Fitting a nanobody to a cupin domain

How does a binder grip a surface where greasy side chains lie among acidic ones? Nonpolar groups benefit from being covered, while carboxylates are costly to take out of water unless they find a partner. This is the problem posed by the strands and loops of our target, a cupin domain-containing protein from Actinomycetes.

The target sequence: MPEDNKDGVVMDRCVNAHEVELNPLPLLEHDILAGRPMAAAKILGECGGTEVGVWTLTTGAVRDVEADEVFVVLAGDATVRFQTGESIELAPGAVVRLHEGERTEWEVRSALRKVYVAVG

The starting nanobody: EVQLVESGGGLVQPGGSLRLSCAASGRSISDLRTAWFRQAPGQEREFVAGIRPVSGSTLYADSVRGRFTNSRDNSKNTLYLQMNSLRAEDTAVYYCAASFLGRPGSIRSSIGYDYWGQGTLVTVSS

Modelled complex:
């Protein structure tokens, strides 16, 4: 009878997030606002009910609806805009908090790569 | 294209059991984040159960914990929802939902899922 598995820490002890090979992550056509962006991602593991992974998005613009997460930008140059009118410029080293349900638009000028920790 | 088809709904008495199935095609369910939702007449769609992709652990809505069991069979590319001790308030159309792994999103939120089945009706009535 599976309810919760015992603590679901399932990840390698150490991974270089710059180098991990990512799998294509299909984008829905109606979410693409400009260009031909391509997404890719890899789930690295889970820790205490969170999902840890790496995510990339190439040059272009997309809309999205966000998870409850924190991410750190490893590479790239982008702007994320919130439906509230707020925007954040993304560059390596940026640490950003997103709240579940936030509607966003991402404008990527140089391929963006981030590590995320998302509450499931 | 991912497609999901639910089956197994029907009329059942309070205290009874049903097992719902969700057959997936177009992609292996091992590549998907999956969940069950339900919608009662006049209500918003609500989360029932979901499976974390890496650990395989399941999450349940409080209203169904201990009574429902969510599982999947990768060899049959099928999700299952075993519903025991059914109550009148479990009456709803039940949907399975999926999105690709690596799309960050709350397992509990319907807005995090890109693909939905057509639903299967469960009626719990004397």
């Amino acid at each position: 009878m599976p309810e919760d598995n015992k603590d679901g820490v399932v990840m390698d002890r150490c991974v270089n997030a710059h180098e991990v090979e990512l799998n294509p992550l299909p984008l829905l056509e109606h979410d693409i606002l400009a260009g031909r962006p391509m997404a890719a991602a890899k789930i690295l593991g889970e820790c205490g009910g969170t999902e840890v992974g790496v995510w990339t998005l190439t040059t272009g613009a997309v809309r999205d609806v966000e998870a409850d997460e924190v991410f750190v930008v490893l590479a790239g140059d982008a702007t994320v805009r919130f439906q509230t009118g707020e925007s954040i410029e993304l560059a390596p080293g940026a640490v950003v908090r997103l709240h579940e349900g936030e509607r966003t638009e991402w404008e990527v000028r140089s391929a963006l790569r981030k590590v995320y920790v998302a509450v499931g | 294209e991912v497609q999901l088809v639910e089956s197994g709904g029907g009329l059942v008495q309070p205290g009874g059991s049903l097992r719902l199935s969700c057959a997936a095609s177009g992609r292996s369910i091992s590549d998907l984040r999956t969940a069950w939702f339900r919608q009662a007449p006049g209500q918003e769609r609500e989360f029932v159960a979901g499976i974390r992709p890496v650990s395989g652990s399941t999450l349940y809505a409080d209203s169904v914990r201990g009574r429902f069991t969510n599982s999947r069979d990768n060899s049959k590319n099928t999700l299952y929802l075993q519903m025991n001790s059914l109550r009148a308030e479990d009456t709803a159309v039940y949907y399975c939902a999926a999105s690709f792994l690596g799309r960050p999103g709350s397992i509990r939120s319907s807005i995090g899922y890109d693909y939905w089945g057509q639903g299967t009706l469960v009626t719990v009535s004397s």

All structures and binding effects here are computed; none is measured. Residues are numbered sequentially along each chain, not by an antibody scheme. Every mutation is in the binder, and each mutant is built on and compared with the best design so far, called the template.

Do Ser57Leu and Ile111Pro together reduce the binder's affinity for the target?

Result: Yes, predicted affinity falls sharply. In the template, Ser57 in CDR2 has no lasting contact, while Ile111 in CDR3 rests against target Val65. The mutant cannot be placed reliably on the target. Proline may sacrifice that nonpolar contact and distort the loop, but we cannot separate its effect from the leucine's.

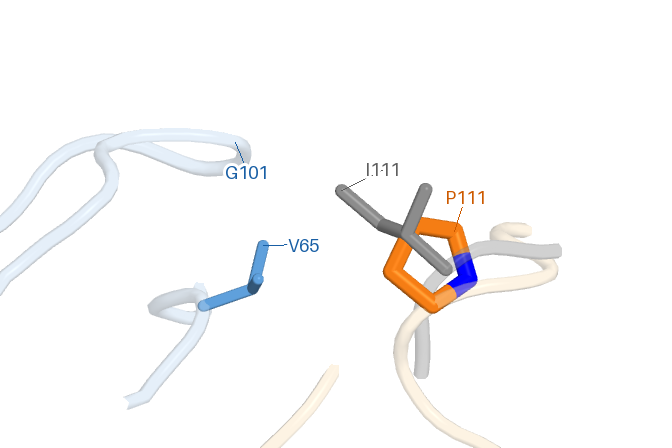
Ile111Pro near target Val65 and Gly101, with the old side chain gray, the new one orange and the target's residues blue. These views use one predicted model apiece and draw its polar contacts as dashes; only those that persist from model to model count as bonds in the text.

Does Phe100Leu with Gly102Trp give the target a stronger partner than the template?

Result: No, a much weaker one is predicted. In the template's CDR3, Phe100 lies against target Pro26, and Gly102 grazes target Leu25, Ala41, Ile43, Trp55 and Tyr116. No trustworthy arrangement emerges for the mutant. Tryptophan may not fit where glycine sits so close to the surface, and losing the phenyl ring could also cost something.

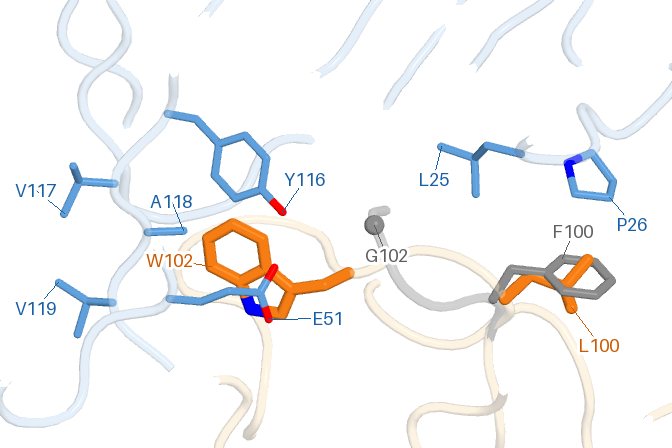
Gly102Trp and Phe100Leu, laid onto the template's pose, with target residues including Leu25, Pro26 and Tyr116.

Is binding enhanced by combining Phe100Asp and Ile111Met?

Result: No, predicted binding is greatly diminished. Both original side chains meet nonpolar partners, target Pro26 and Val65 respectively, and the mutant's placement is uncertain. Aspartate brings negative charge toward an acidic target, while methionine replaces a branched shape with a flexible one. Either could be responsible.

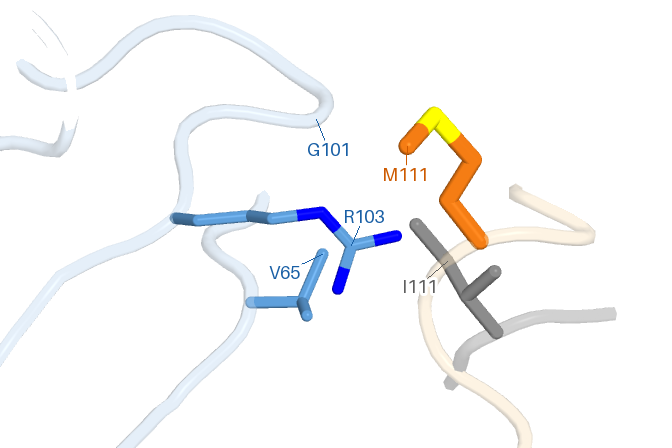
Ile111Met beside the target's Val65, Gly101 and Arg103.

How does Gly56Leu look for binding?

Result: Unremarkable, with predicted binding about the same. Gly56 in CDR2 has no regular partner, whereas leucine reaches target Gly8. The binder's Phe100 also picks up target Leu25. Added contact evidently need not bring an advantage, and the starting design remains the template.

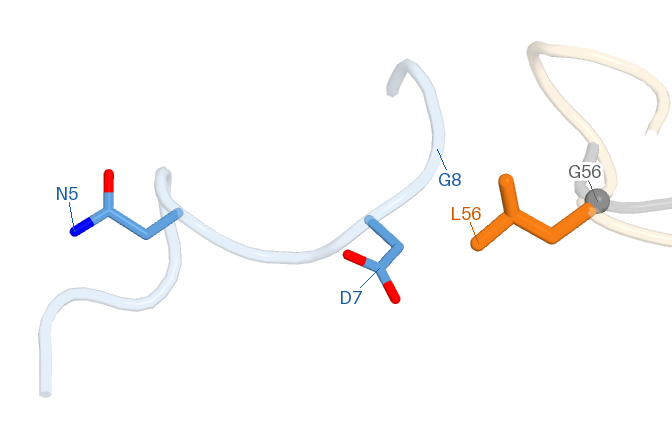
Gly56Leu with target Asn5, Asp7 and Gly8.

Does Pro104Thr reduce affinity?

Result: Yes, affinity is predicted to decrease. Pro104 in CDR3 sits against target Tyr116, and proline rings generally pair well with aromatic ones. With threonine, the binding arrangement is uncertain. Its short, branched, polar side chain may suit this spot poorly.

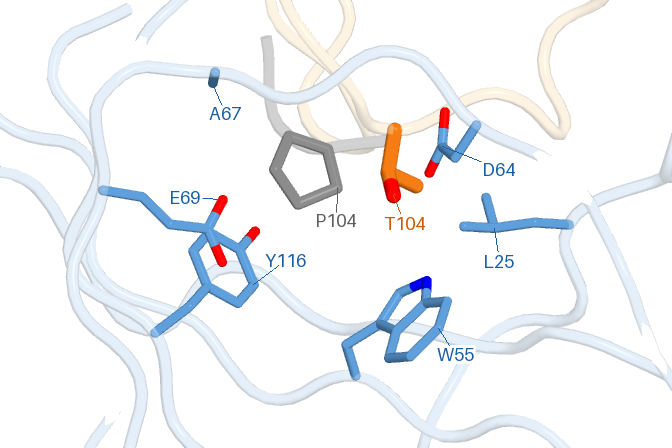
Pro104Thr among target residues including Trp55, Ala67 and Tyr116.

Would Val54Asn with Pro104Trp make a stronger partner for the target?

Result: No, the prediction is a far weaker one. In the template, Val54 in CDR2 leans on target Ile43 and Glu46, with a backbone hydrogen bond to the latter, and Pro104 meets target Tyr116. The mutant has no dependable placement. Asparagine may be too polar for the first site, tryptophan too large for the second, or both.

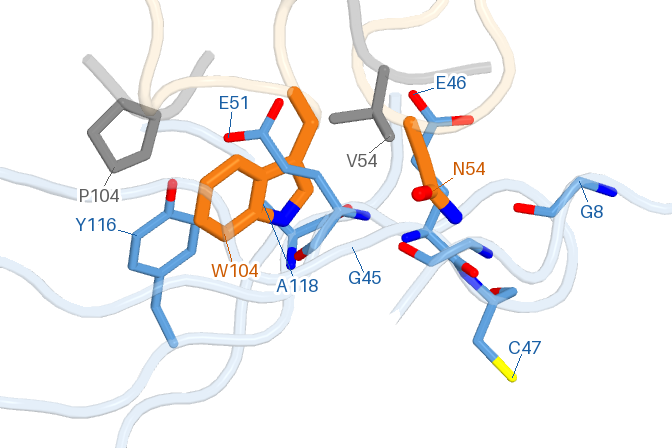
Val54Asn and Pro104Trp, laid onto the template's pose, with target residues including Gly45, Glu46, Tyr116 and Ala118.

Is binding enhanced by Tyr115Arg?

Result: No, it is essentially unaltered in the prediction. Tyr115, at the end of CDR3, only brushes target Leu28. Arginine settles against that leucine, plausibly through its hydrocarbon stem, but the fuller contact brings no evident benefit. Tyrosine stays.

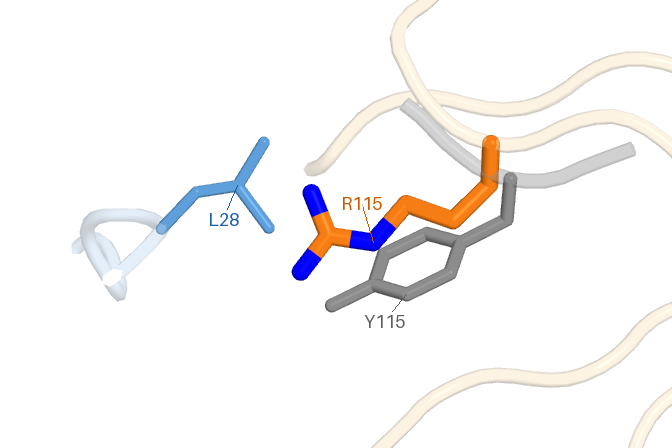
Tyr115Arg next to target Leu28.

How does Gly56Leu look when paired with Ser106Asn?

Result: Promising: predicted binding improves. Leu56 now touches target Asp7, where glycine had no steady partner. In CDR3, Ser106 only skims target Ala67, Glu100, Val119 and Gly120, whereas Asn106 makes a backbone-to-backbone hydrogen bond with target Val119. The binder's Pro104 also gains target Ala67 and Ala118.

Since Gly56Leu alone changes little, the gain points to Ser106Asn, at least in leucine's company. The new bond uses main-chain atoms, so asparagine may act by adjusting how the loop lies. Both mutations enter the template.

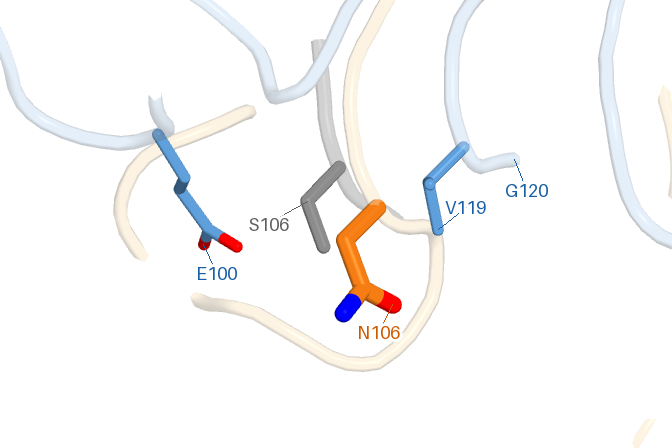
Ser106Asn with target Glu100, Val119 and Gly120.

Do Ser55Arg and Leu56Ile reduce affinity?

Result: Yes, computed affinity drops steeply. Ser55 in CDR2 hardly reaches target Glu46 in this template, and arginine forms a salt bridge with it. Binder position 56 shifts from target Asp7 to Asn5. These contacts do not explain the loss, but they show that pairing opposite charges guarantees nothing.

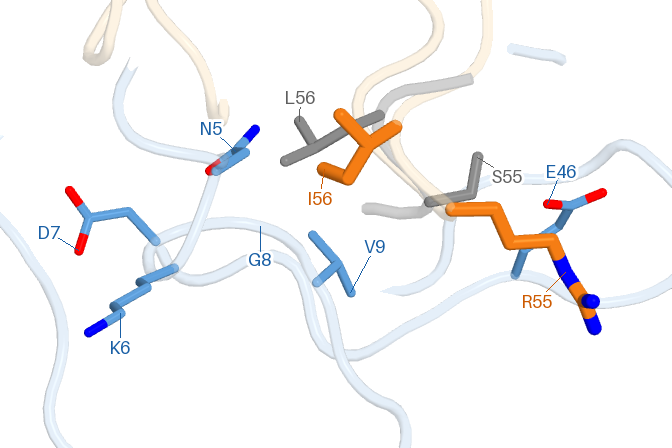
Leu56Ile and Ser55Arg near target residues including Asn5, Asp7 and Glu46.

Does Pro104Gly offer the target a stronger partner?

Result: No, a much weaker one is expected. Proline nestles against target Ala67, Tyr116 and Ala118, while glycine manages only a glancing contact with target Glu51. Removing the ring probably both uncovers a nonpolar patch and loosens CDR3.

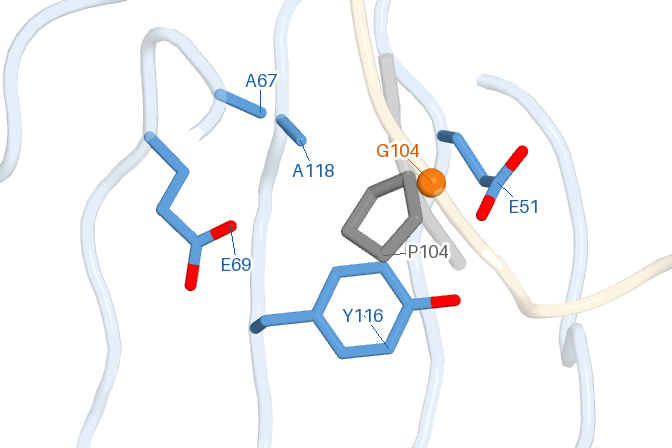
Pro104Gly with target Glu51, Ala67, Glu69, Tyr116 and Ala118.

Is binding enhanced by Tyr115Phe?

Result: Yes, predicted binding is enhanced. In this template tyrosine already rests on target Leu28, and phenylalanine does too. Elsewhere, binder Arg27 gains contact with target Pro26. Only a hydroxyl has gone, so a wholly nonpolar ring may suit the leucine better than either tyrosine or charged arginine, though the contacts alone do not establish this. Phe115 is carried forward.

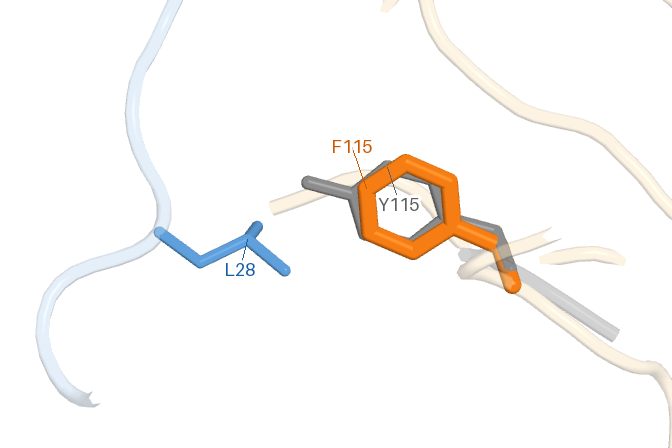
Tyr115Phe next to target Leu28.

How do Phe100Trp and Asn106His look for binding?

Result: Poor; modelled binding deteriorates badly. Phe100 covers target Leu25 and Pro26, but tryptophan keeps only Pro26. Asn106, which here only grazes target Glu100, Val119 and Gly120, gives way to a histidine pressed against the last two.

Binder Pro104 trades target Ala67 for Trp55, and binder Ile111 gains target Val65. Meanwhile binder Arg27 loses target Pro26, and binder Arg103 loses its hydrogen bond to the backbone of target Val65. The larger rings may unseat the loop, though neither can be blamed alone.

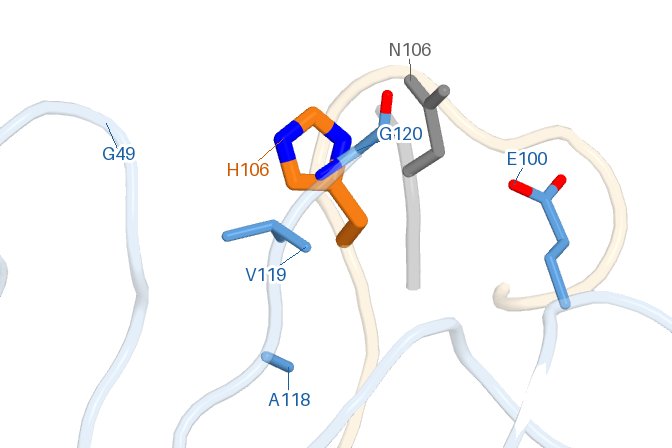
Asn106His near target residues including Glu100, Val119 and Gly120.

Does Pro104Gln reduce affinity?

Result: No, predicted affinity holds about steady. Glutamine gives up target Ala67 but keeps Tyr116 and Ala118. The proline ring thus appears replaceable: glutamine's unbranched stem may cover the patch in a way that glycine cannot and that threonine, in an earlier template, may not. With no gain, Pro104 stays.

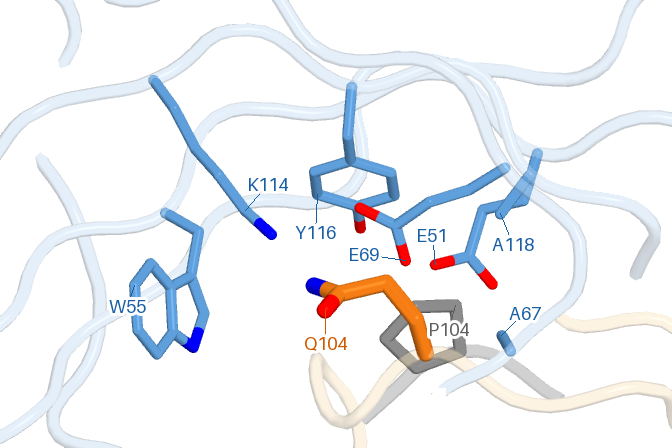
Pro104Gln among target residues including Ala67, Tyr116 and Ala118.

Does Arg33Lys with Gly112Phe give the target a stronger partner?

Result: Yes, a stronger one is predicted. Arg33 in CDR1 forms a salt bridge with target Glu51 in the starting design, but has no lasting contact in this template, and neither does lysine. In CDR3, Gly112 also lacks a partner, whereas phenylalanine spreads across target Val65, Glu66, Ala67 and Glu100. Binder Asn106 gains a hydrogen bond to target Glu100.

In exchange, binder Arg27 and Pro104 lose target Pro26 and Ala67 respectively, and binder Arg103 loses its bond to the backbone of target Val65. The new ring, which could cover both small nonpolar residues and glutamate stems, is the likelier source of the gain, but no mutant isolates it. Both mutations join the template.

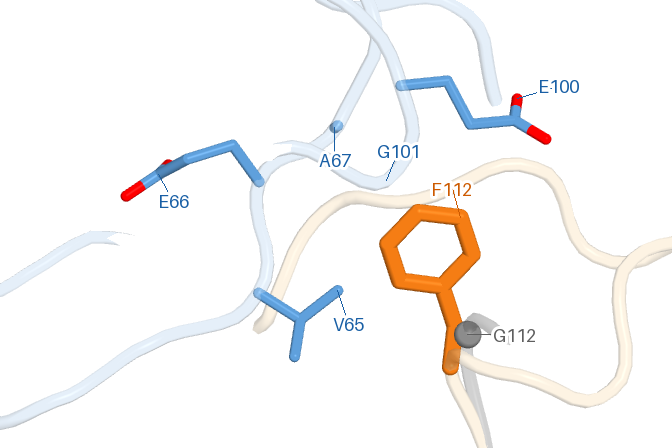
Gly112Phe with target Val65, Glu66, Ala67, Glu100 and Gly101.

Is binding enhanced by Ile107Ser together with Ile111His?

Result: No, it is diminished in the prediction. These CDR3 isoleucines lie against target Gly120 and Val65 respectively. Serine scarcely reaches target Gly120, and histidine holds no steady contact. CDR2 gains some ground: Arg52 meets target Glu46, Pro53 meets target Ile43, and Ser55 hydrogen-bonds to target Glu46. Apparently that does not repay the lost nonpolar contact.

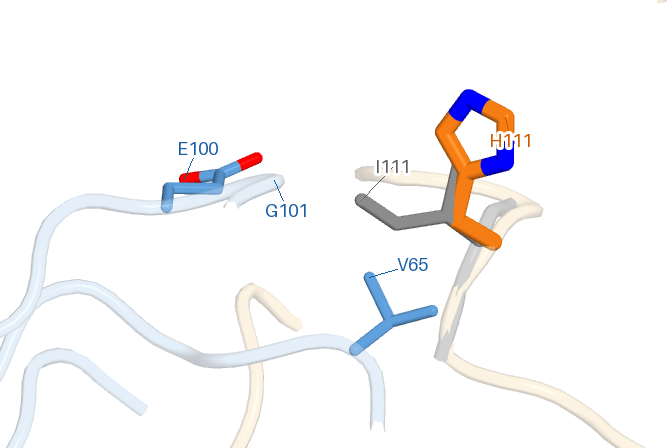
Ile111His beside target Val65, Glu100 and Gly101.

How do Gly105Pro and Asp114Asn look for binding?

Result: Poor, with a large predicted loss. In CDR3, Gly105 lightly touches target Ala67, Val119 and Gly120, whereas proline presses on target Glu51, Ala118 and Gly120. Its neighbour Pro104 regains target Ala67 but loses Tyr116. Binder position 114 meets target Leu28 either way. Consecutive prolines may lever the loop off the tyrosine, although removing aspartate's charge could also matter.

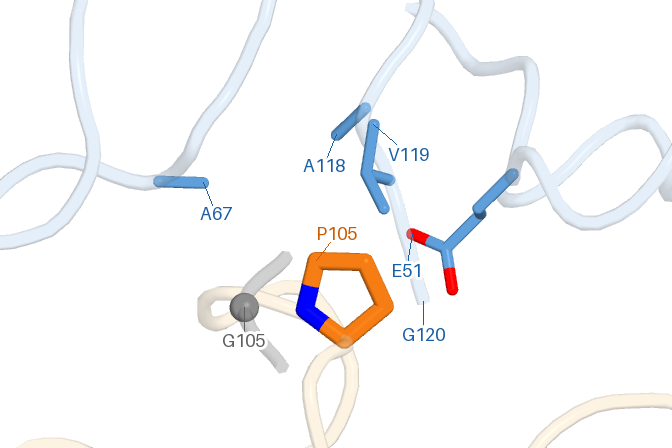
Gly105Pro with target Glu51, Ala67, Ala118, Val119 and Gly120.

The best design overall carries Arg33Lys, Gly56Leu, Ser106Asn, Gly112Phe and Tyr115Phe. It is predicted to bind far better than the starting nanobody, and its interface is modelled with confidence.

Its sequence: EVQLVESGGGLVQPGGSLRLSCAASGRSISDLKTAWFRQAPGQEREFVAGIRPVSLSTLYADSVRGRFTNSRDNSKNTLYLQMNSLRAEDTAVYYCAASFLGRPGNIRSSIFYDFWGQGTLVTVSS

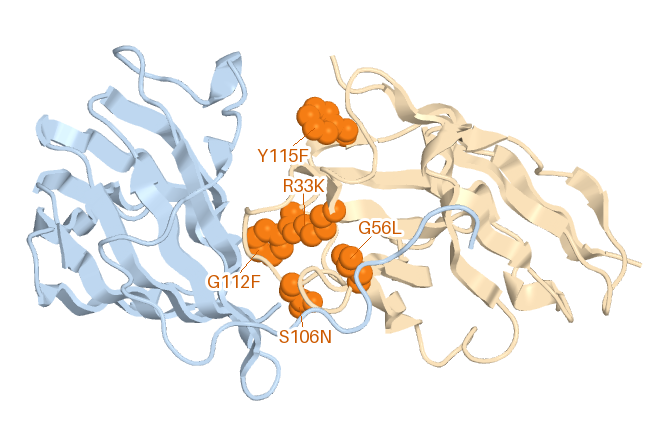
The whole final complex, with the target pale blue, the binder pale orange and the side chains that differ from the start as orange spheres.

So what does this target want from a binder? The predictions favor an interface carried by CDR3 and built mainly from nonpolar side chains: Phe100 on target Pro26, Pro104 on target Tyr116 and Ala118, Ile107 on target Gly120, Ile111 on target Val65, Phe112 across target Val65 to Ala67 and Glu100, and Phe115, beside Asp114, on target Leu28. Glutamine is tolerated at binder position 104. Polar partners meet the acids, with Arg103 forming a salt bridge to target Asp64 and Asn106 a hydrogen bond to target Glu100. From CDR2, Val54 adds a small nonpolar contact with target Gly45 and Glu46.

The predictions argue against glycine or threonine at binder position 104. With less certainty, because these mutations come in pairs, they also disfavor tryptophan at 102 or 104, proline at 105 or 111, replacing Phe100, and polar substitutes for the CDR3 isoleucines. Above all, they favor adding well-fitted nonpolar surface while keeping CDR3 seated, since a new contact or salt bridge does not by itself promise stronger predicted binding.